# An antibody Fv against a CspA-family stress protein

The target is a stress protein of the CspA family, a group of small proteins known for binding single-stranded nucleic acids.

Target sequence: MQEGTVKFFNEAKGFGFITPADGSKDIFVHSSGLNTRSIQENDKVVFDVQKSDKGLNAVNVKLA

Starting Fv: VH: DVQLVESGGGLVQPGGSRKLSCAASGFTFSSYSMHWVRQAPEMGLEWVAYIQPGNGKQYYGDTVKGRFTISRDNPKNTLFLQMTSLRSEDTAMYYCAREYGDAFVPIFTILYWGQGTSVTVSS VL: NIMLTQSPSSLAVSAGERVTMSCKSTQSLLQKELQKIFLAWYQQKPGQSPKLLIYWASRRDSGVPDRFTGSGSGTDFTLTINSVQPEDLAVYYCHQSLEGDTFGGGTKLEIK

Folding the sequences together gives this model.
Amino acid sequence: MQEGTVKFFNEAKGFGFITPADGSKDIFVHSSGLNTRSIQENDKVVFDVQKSDKGLNAVNVKLA
Amino acid sequence: DVQLVESGGGLVQPGGSRKLSCAASGFTFSSYSMHWVRQAPEMGLEWVAYIQPGNGKQYYGDTVKGRFTISRDNPKNTLFLQMTSLRSEDTAMYYCAREYGDAFVPIFTILYWGQGTSVTVSS
Amino acid sequence: NIMLTQSPSSLAVSAGERVTMSCKSTQSLLQKELQKIFLAWYQQKPGQSPKLLIYWASRRDSGVPDRFTGSGSGTDFTLTINSVQPEDLAVYYCHQSLEGDTFGGGTKLEIK
Repeated sequence: MQEGTVKFFNEAKGFGFITPADGSKDIFVHSSGLNTRSIQENDKVVFDVQKSDKGLNAVNVKLA
Repeated sequence: DVQLVESGGGLVQPGGSRKLSCAASGFTFSSYSMHWVRQAPEMGLEWVAYIQPGNGKQYYGDTVKGRFTISRDNPKNTLFLQMTSLRSEDTAMYYCAREYGDAFVPIFTILYWGQGTSVTVSS
Repeated sequence: NIMLTQSPSSLAVSAGERVTMSCKSTQSLLQKELQKIFLAWYQQKPGQSPKLLIYWASRRDSGVPDRFTGSGSGTDFTLTINSVQPEDLAVYYCHQSLEGDTFGGGTKLEIK
């Protein structure tokens, strides 16, 4: 589990970016990676990082 | 192979109700946004509704808002459209459709379409 | 709501000719964070379901022939078929997915 802050989340299309607390690069989050009903800009979240051949994504995203 | 198979169409009276189903196979259903799109006879395409994966949020076109409900049963790989207060204007072929993107691919267009199920609203 | 206007509503050309059709939106379709244009083109042949041709205004989907080219930015978009083939007989729809989802009214292409 990592901590971060939601940079933005587009509710209608179900995607956004999370800025990790450790200063690493912003991470893409898709609505399929949310473990909560919704997130919005500036929410504090905890999340896991999933790695694929397409890049890094935030998953199991919850409000902190 | 991705397959989307709609069912549940048919003839219904104005003011009536009907529930459409879409059986999905060949992909991880729970990872994708799903759409309903309709096409009246001899007319263009009209987007009806969309449901996100994960959070399950639903969005509707203005012409159906308040009358139609989109839902999904992820364990059964099935998408639904519950239609109520049907009008003659709702007569159309109804397509089940899957969005291009998933958790890793930010492409928010429709990629796969079913063959459709026909709904006729007539007295 | 974002509206899409397609023109012409129909046209007929001979095989081998170049075809250009227009889609105009009431608002810019650029998604700022991704820097992608949320405009797509679909082909619907008679009796068939629609098929994706172009996404992000200009990117051909896998398996789409090179003769199909999408272009444009802002609110003005174009689909071009460089050398029309008999199998290109279809109605072509543009689609925006930036705010909600909207289809244009379609352009019917006939082959003389």

The site centres on the target's aromatic strand residues F8, F15, F17, F28 and H30. Around them lie the E11–K13 loop, the stretch from S31 to R37, and the segment from Q50 to N57.

Every structure and binding effect described here is computed, not measured. Numbering is sequential along each chain. Binder residues carry VH or VL, and unprefixed residues belong to the target. Each step is compared with the parent sequence, the best design up to that point, which changes only when a step improves on it.

## Step 1: VH K57H

VH K57H is predicted to be neutral for binding. The CDR-H2 lysine forms a salt bridge with E11 and rests against R37, whereas histidine only grazes them. That bridge apparently contributes little here, and the parent keeps lysine.

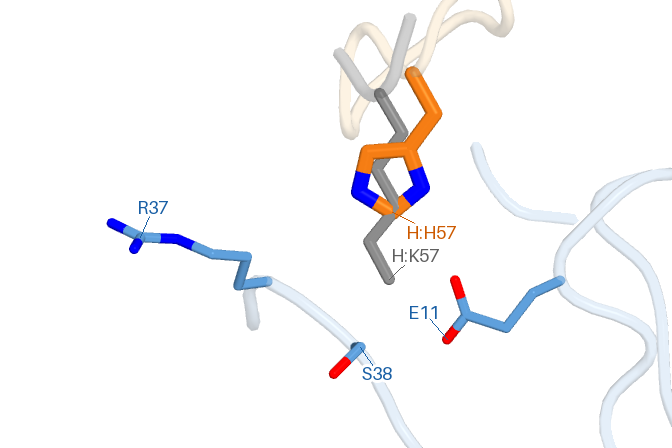
VH K57H near target E11, R37 and S38, with the old side chain gray, the new one orange and target residues blue. In every panel, a dashed line is a polar contact in that particular model; the text follows the consensus of the predictions, so the two can differ.

## Step 2: VH G54T + VL L34F

The sequence containing VH G54T + VL L34F is predicted to bind more loosely. In the parent, VH G54 skims S31 and S32, while VL L34 lies against F15 and F17. Both replacements add bulk, but the mutant cannot be placed reliably, so crowding is only a guess.

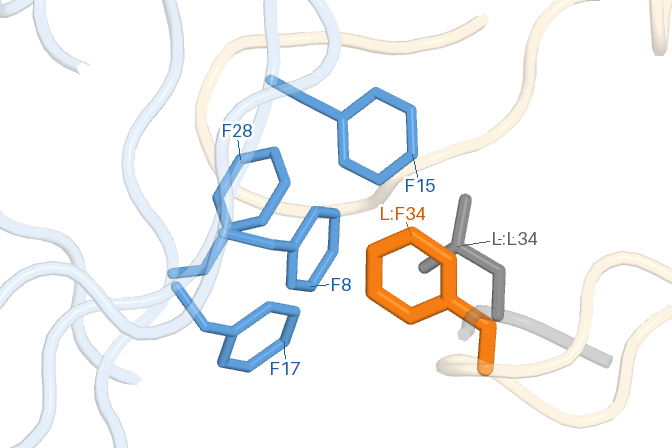
VL L34F with target F8, F15, F17 and F28.

## Step 3: VL E33L + VL L98Q

The calculation flags VL E33L + VL L98Q as an affinity loss. VL E33, in CDR-L1, rests on F8, and VL L98, in CDR-L3, brushes K13. The mutant's binding geometry is uncertain, leaving the loss unexplained.

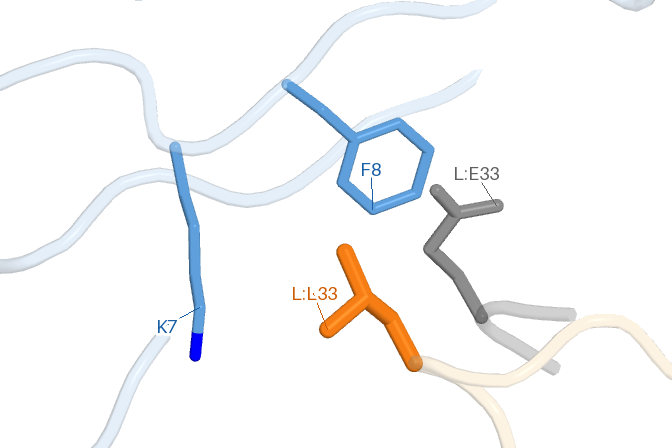
VL E33L with target K7 and F8.

## Step 4: VH F108I + VL S97T

With the parent as baseline, VH F108I + VL S97T leaves predicted affinity about level. The CDR-H3 isoleucine keeps phenylalanine's contact with F15 but trades K13 for F28, and threonine loses serine's backbone hydrogen bond to K13. VH Y50 gains contacts along A12–G14 while VH Q52, VH P53 and VH F104 lose some. These shifts may cancel, and the parent stays.

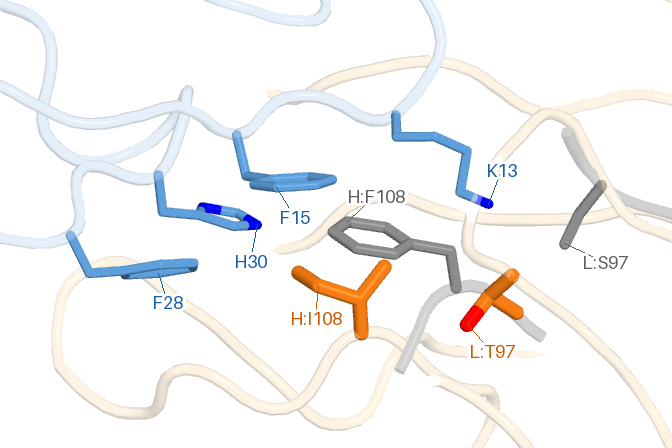
VH F108I + VL S97T with target K13, F15, F28 and H30.

## Step 5: VH Q52N + VL S97P

Following VH Q52N + VL S97P, the Fv is expected to bind more weakly. VH Q52 hydrogen-bonds to the backbone of E11 and A12, and the VL S97 backbone bonds to K13. Shorter asparagine and rigid proline could each disturb this hold, though no dependable model shows how.

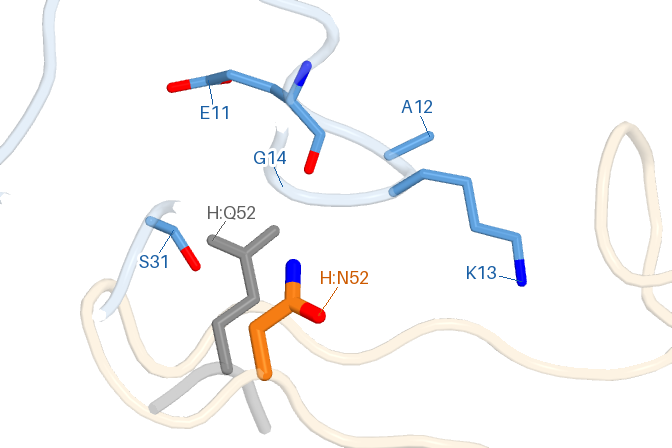
VH Q52N with target E11–G14 and S31.

## Step 6: VL E33I

When VL E33I enters the parent, predicted binding weakens. Isoleucine keeps the F8 contact and adds F17, while VL F38 reaches F15 and VH Y50 reaches A12. These gains do not explain the loss. Glutamate's charge or polarity may matter at this edge of the aromatic patch.

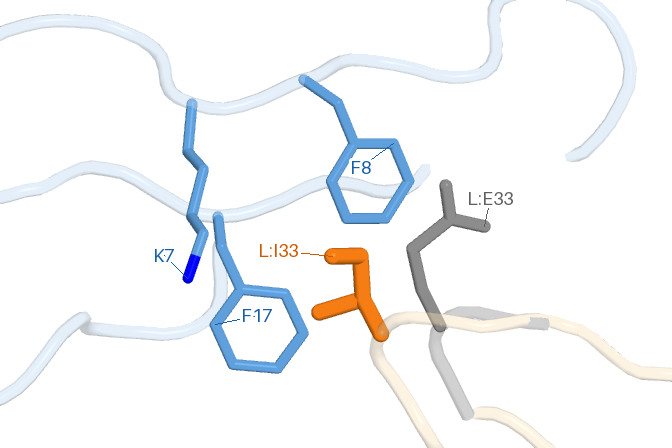
VL E33I with target K7, F8 and F17.

## Step 7: VH F108W + VL E33Q

VH F108W + VL E33Q is predicted to be strongly unfavorable for binding. Tryptophan enlarges a ring that sits against K13 and F15, and glutamine removes the charge beside F8. Without a trustworthy mutant complex or separate tests, neither can be singled out.

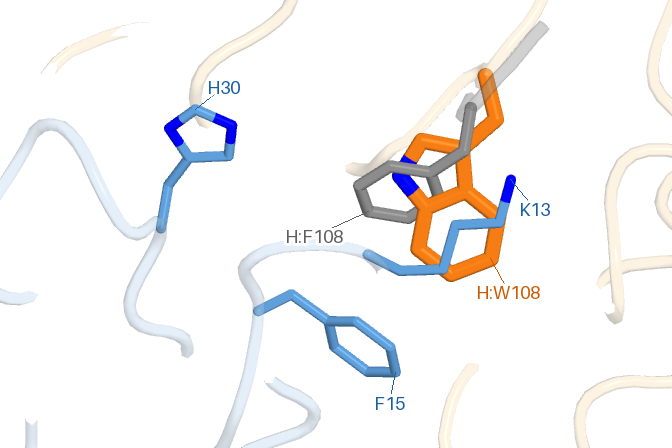
VH F108W with target K13, F15 and H30.

## Step 8: VL D101R

The sequence containing VL D101R binds more loosely in the model. The CDR-L3 aspartate forms a salt bridge with K13, whereas arginine puts a positive charge beside that lysine. A backbone hydrogen bond to K13 also shifts from VL G100 to VL L98. Replacing attraction with repulsion is the likely cost.

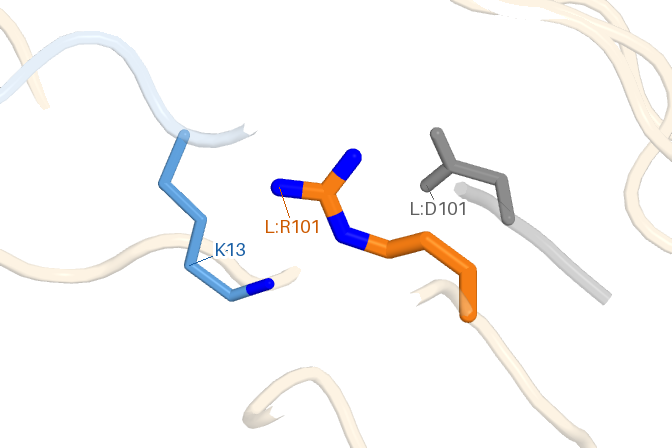
VL D101R with target K13.

## Step 9: VH N55W

The calculation flags VH N55W as an affinity gain. Asparagine offers a backbone hydrogen bond to R37. Tryptophan lies against T36 and R37 and hydrogen-bonds to the backbone of target L34 and T36. Its broad ring, which carries a hydrogen-bond donor, seems well suited to this loop. VH K57 also gains a bond to the R37 backbone, and VH F104 reaches K51. This becomes the parent sequence.

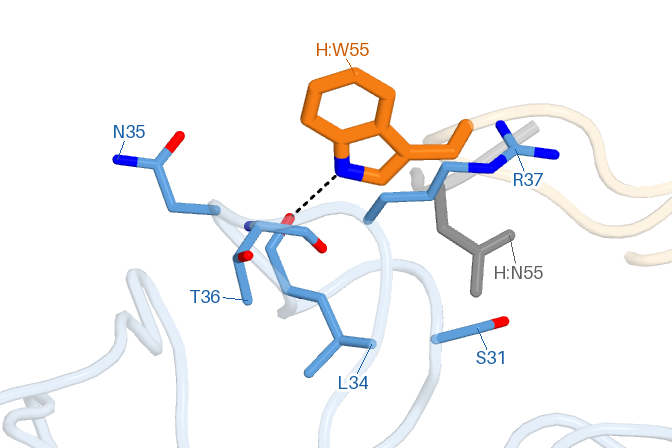
VH N55W with target S31 and L34–R37.

## Step 10: VH V105E + VL E33Y

Against the new parent, VH V105E + VL E33Y lowers predicted affinity. The CDR-H3 glutamate keeps valine's contact with K54 and adds a salt bridge, while tyrosine spreads from F8 onto K7 and F17. However, VH F104 loses K51 and VL S97 loses its bond to K13. Extra contacts at mutated positions can come with losses elsewhere.

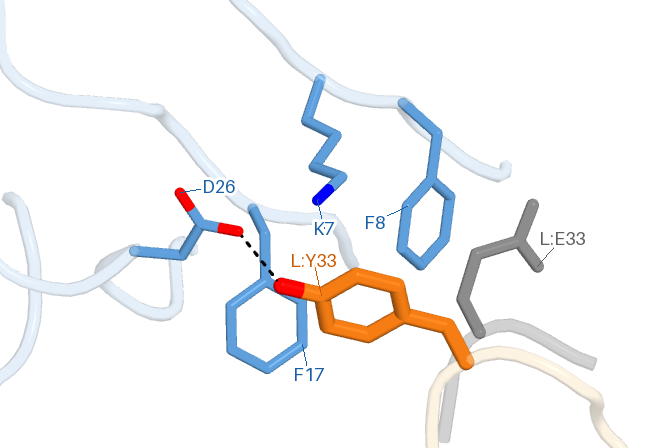
VL E33Y with target K7, F8, F17 and D26.

## Step 11: VH A103M

Following VH A103M, modelled binding is weaker. The CDR-H3 alanine makes a backbone hydrogen bond to N57. Methionine lacks that bond in this model and leans on H30 instead. The longer side chain may fit this spot less comfortably.

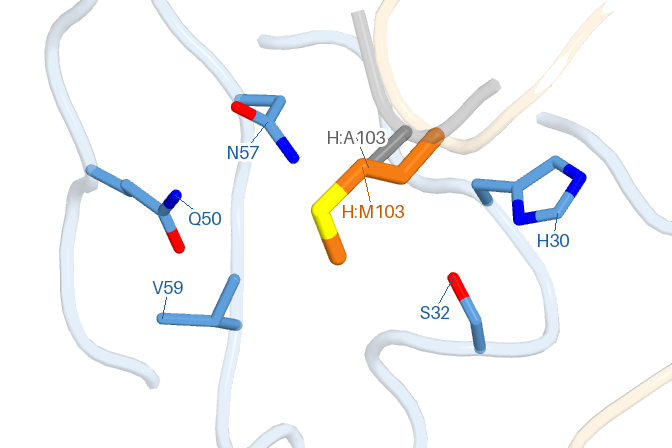
VH A103M with target H30, S32, Q50, N57 and V59.

## Step 12: VH W55S + VH F104L

When VH W55S + VH F104L is introduced, predicted binding falls sharply. Serine gives up tryptophan's hold on target L34, T36 and R37 and merely grazes S31. VH F104 spans most of Q50–N57, but leucine reaches only N57. Both large rings go together, so their shares of the loss are unknown.

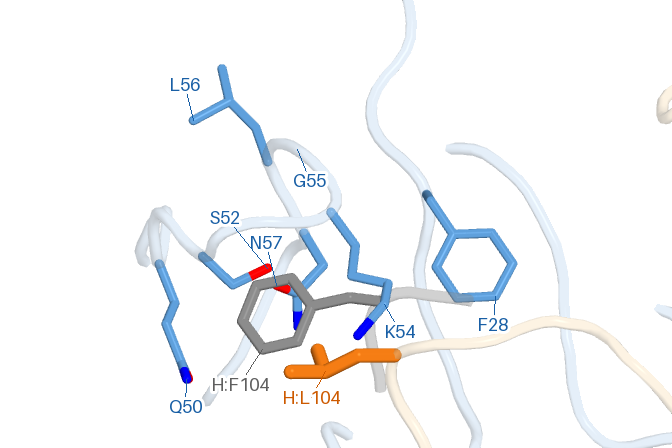
VH F104L with target F28, Q50, S52 and K54–N57.

## Step 13: VH P53A + VL E99D

VH P53A + VL E99D is predicted to be favorable for binding. In CDR-H2, proline touches H30 and S32. Alanine keeps S32 and makes a backbone hydrogen bond to S31, perhaps helped by a less constrained backbone. Neither acid at VL 99 contacts the target consistently, but an indirect contribution remains possible. Both mutations enter the parent sequence.

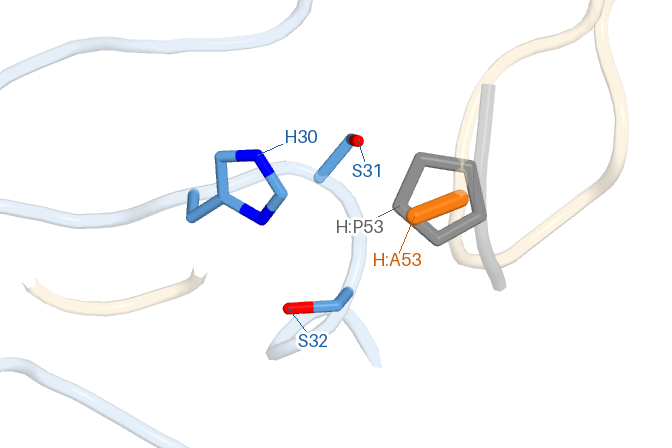
VH P53A with target H30, S31 and S32.

## Step 14: VH S31E + VH Y50F

The sequence containing VH S31E + VH Y50F is expected to bind more loosely. The CDR-H1 glutamate, like serine, only skims H30 and S32. In CDR-H2, phenylalanine keeps tyrosine's faint contact with A12 but not K13. Such small differences do not explain the result.

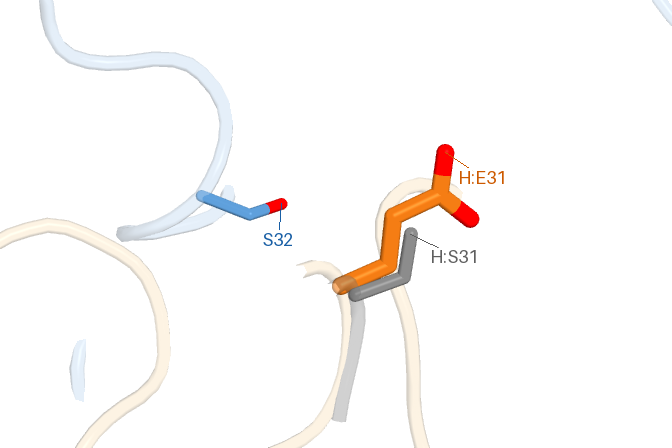
VH S31E with target S32.

## Step 15: VH A53L + VL L34H

The calculation flags VH A53L + VL L34H as a large affinity loss. VH L53 keeps alanine's contacts and adds H30, but VL H34 loses leucine's hold on F15 and F17. VH F104 also loses K51, and VL S97 its bond to K13. Putting a polar ring at the aromatic patch is a plausible cause, although it is not tested alone.

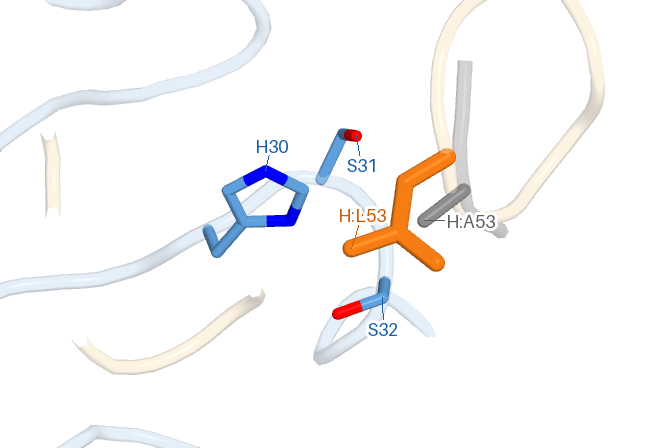
VH A53L with target H30, S31 and S32.

## Step 16: VH Y59D + VH F104H

Relative to the parent, VH Y59D + VH F104H lowers computed affinity. Aspartate loses tyrosine's contact with A12 and its bond to the E11 backbone. Histidine hydrogen-bonds to N57 but abandons the rest of phenylalanine's broad footprint. VH K57 also loses its bonds to E11 and R37. Both positions may prefer larger, less polar rings.

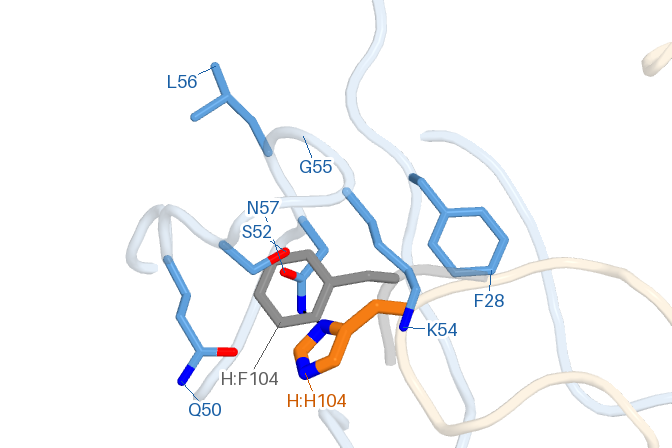
VH F104H with target F28, Q50, S52 and K54–N57.

## Step 17: VH Y50R + VH Y59F

Following VH Y50R + VH Y59F, the Fv is predicted to bind more strongly. Where VH Y50 only brushes A12 and K13, arginine hydrogen-bonds to both backbones and lies along K13. VH F59 keeps the A12 contact but lacks the hydroxyl that bonds to E11. Arginine's new bonds may outweigh that loss and the like charge of K13, though the mutations are not separated. The pair joins the parent sequence.

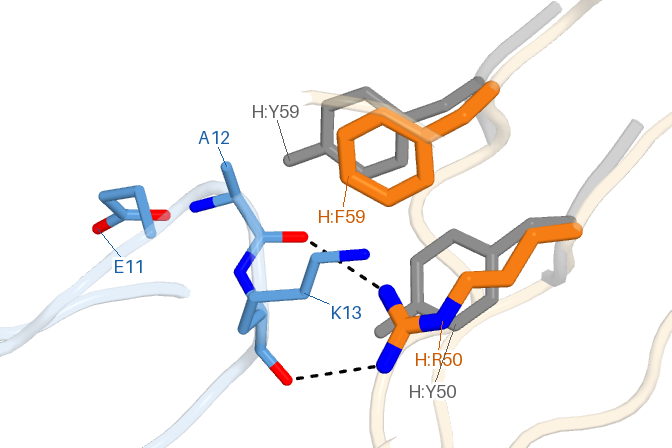
VH Y50R + VH Y59F with target E11, A12 and K13.

## Step 18: VH F59Y + VH A103M

When VH F59Y + VH A103M is introduced, predicted binding weakens. Tyrosine restores the bond to the E11 backbone. Methionine again meets H30, this time keeping the N57 bond, while VH F104 loses K51. The result echoes step 11 and suggests a problem with bulk at VH 103, though tyrosine's effect is not isolated. The parent stays.

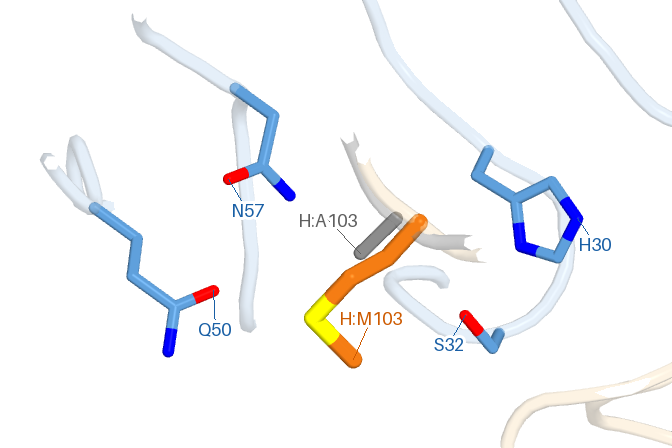
VH A103M with target H30, S32, Q50 and N57.

## The final design

The best design comes from step 17 and carries VH Y50R + VH P53A + VH N55W + VH Y59F + VL E99D. It is predicted to bind far better than the starting Fv, with a confidently modelled interface.

Final Fv: VH: DVQLVESGGGLVQPGGSRKLSCAASGFTFSSYSMHWVRQAPEMGLEWVARIQAGWGKQFYGDTVKGRFTISRDNPKNTLFLQMTSLRSEDTAMYYCAREYGDAFVPIFTILYWGQGTSVTVSS VL: NIMLTQSPSSLAVSAGERVTMSCKSTQSLLQKELQKIFLAWYQQKPGQSPKLLIYWASRRDSGVPDRFTGSGSGTDFTLTINSVQPEDLAVYYCHQSLDGDTFGGGTKLEIK

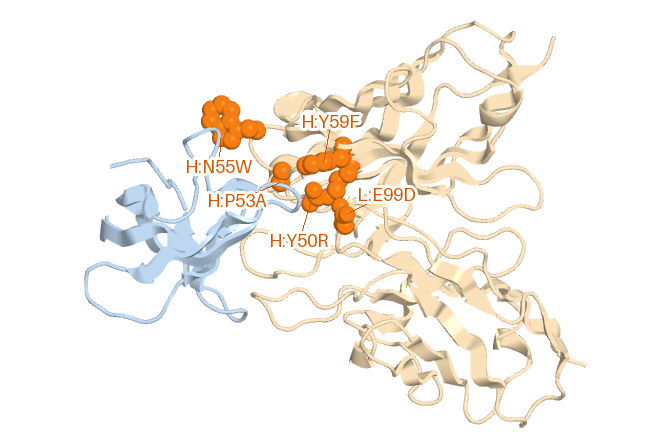
The whole final complex, with the target pale blue, the binder pale orange and side chains that differ from the start as orange spheres.

## What this target wants from a binder

The predictions favor large aromatic side chains on either flank: tryptophan at VH 55 against target L34–R37, and phenylalanine at VH 104 across Q50–N57. Between them, VL L34, VH P106 and VH F108 cover the target's phenylalanines with nonpolar surface.

At the E11–K13 loop, the favored design has hydrogen-bond donors for the backbone, VH R50 and VH Q52, with VH F59 against A12 and an acid at VL 101 pairing with K13. Small alanines at VH 53 and VH 103 accompany backbone bonds to S31 and N57.

The predictions argue against a positive charge at VL 101 and methionine at VH 103. They also favor keeping VL E33, since every sequence that replaces it fares worse, even with added contacts. Replacing VH F104 or VL L34 looks risky too, although that evidence comes only from paired mutations.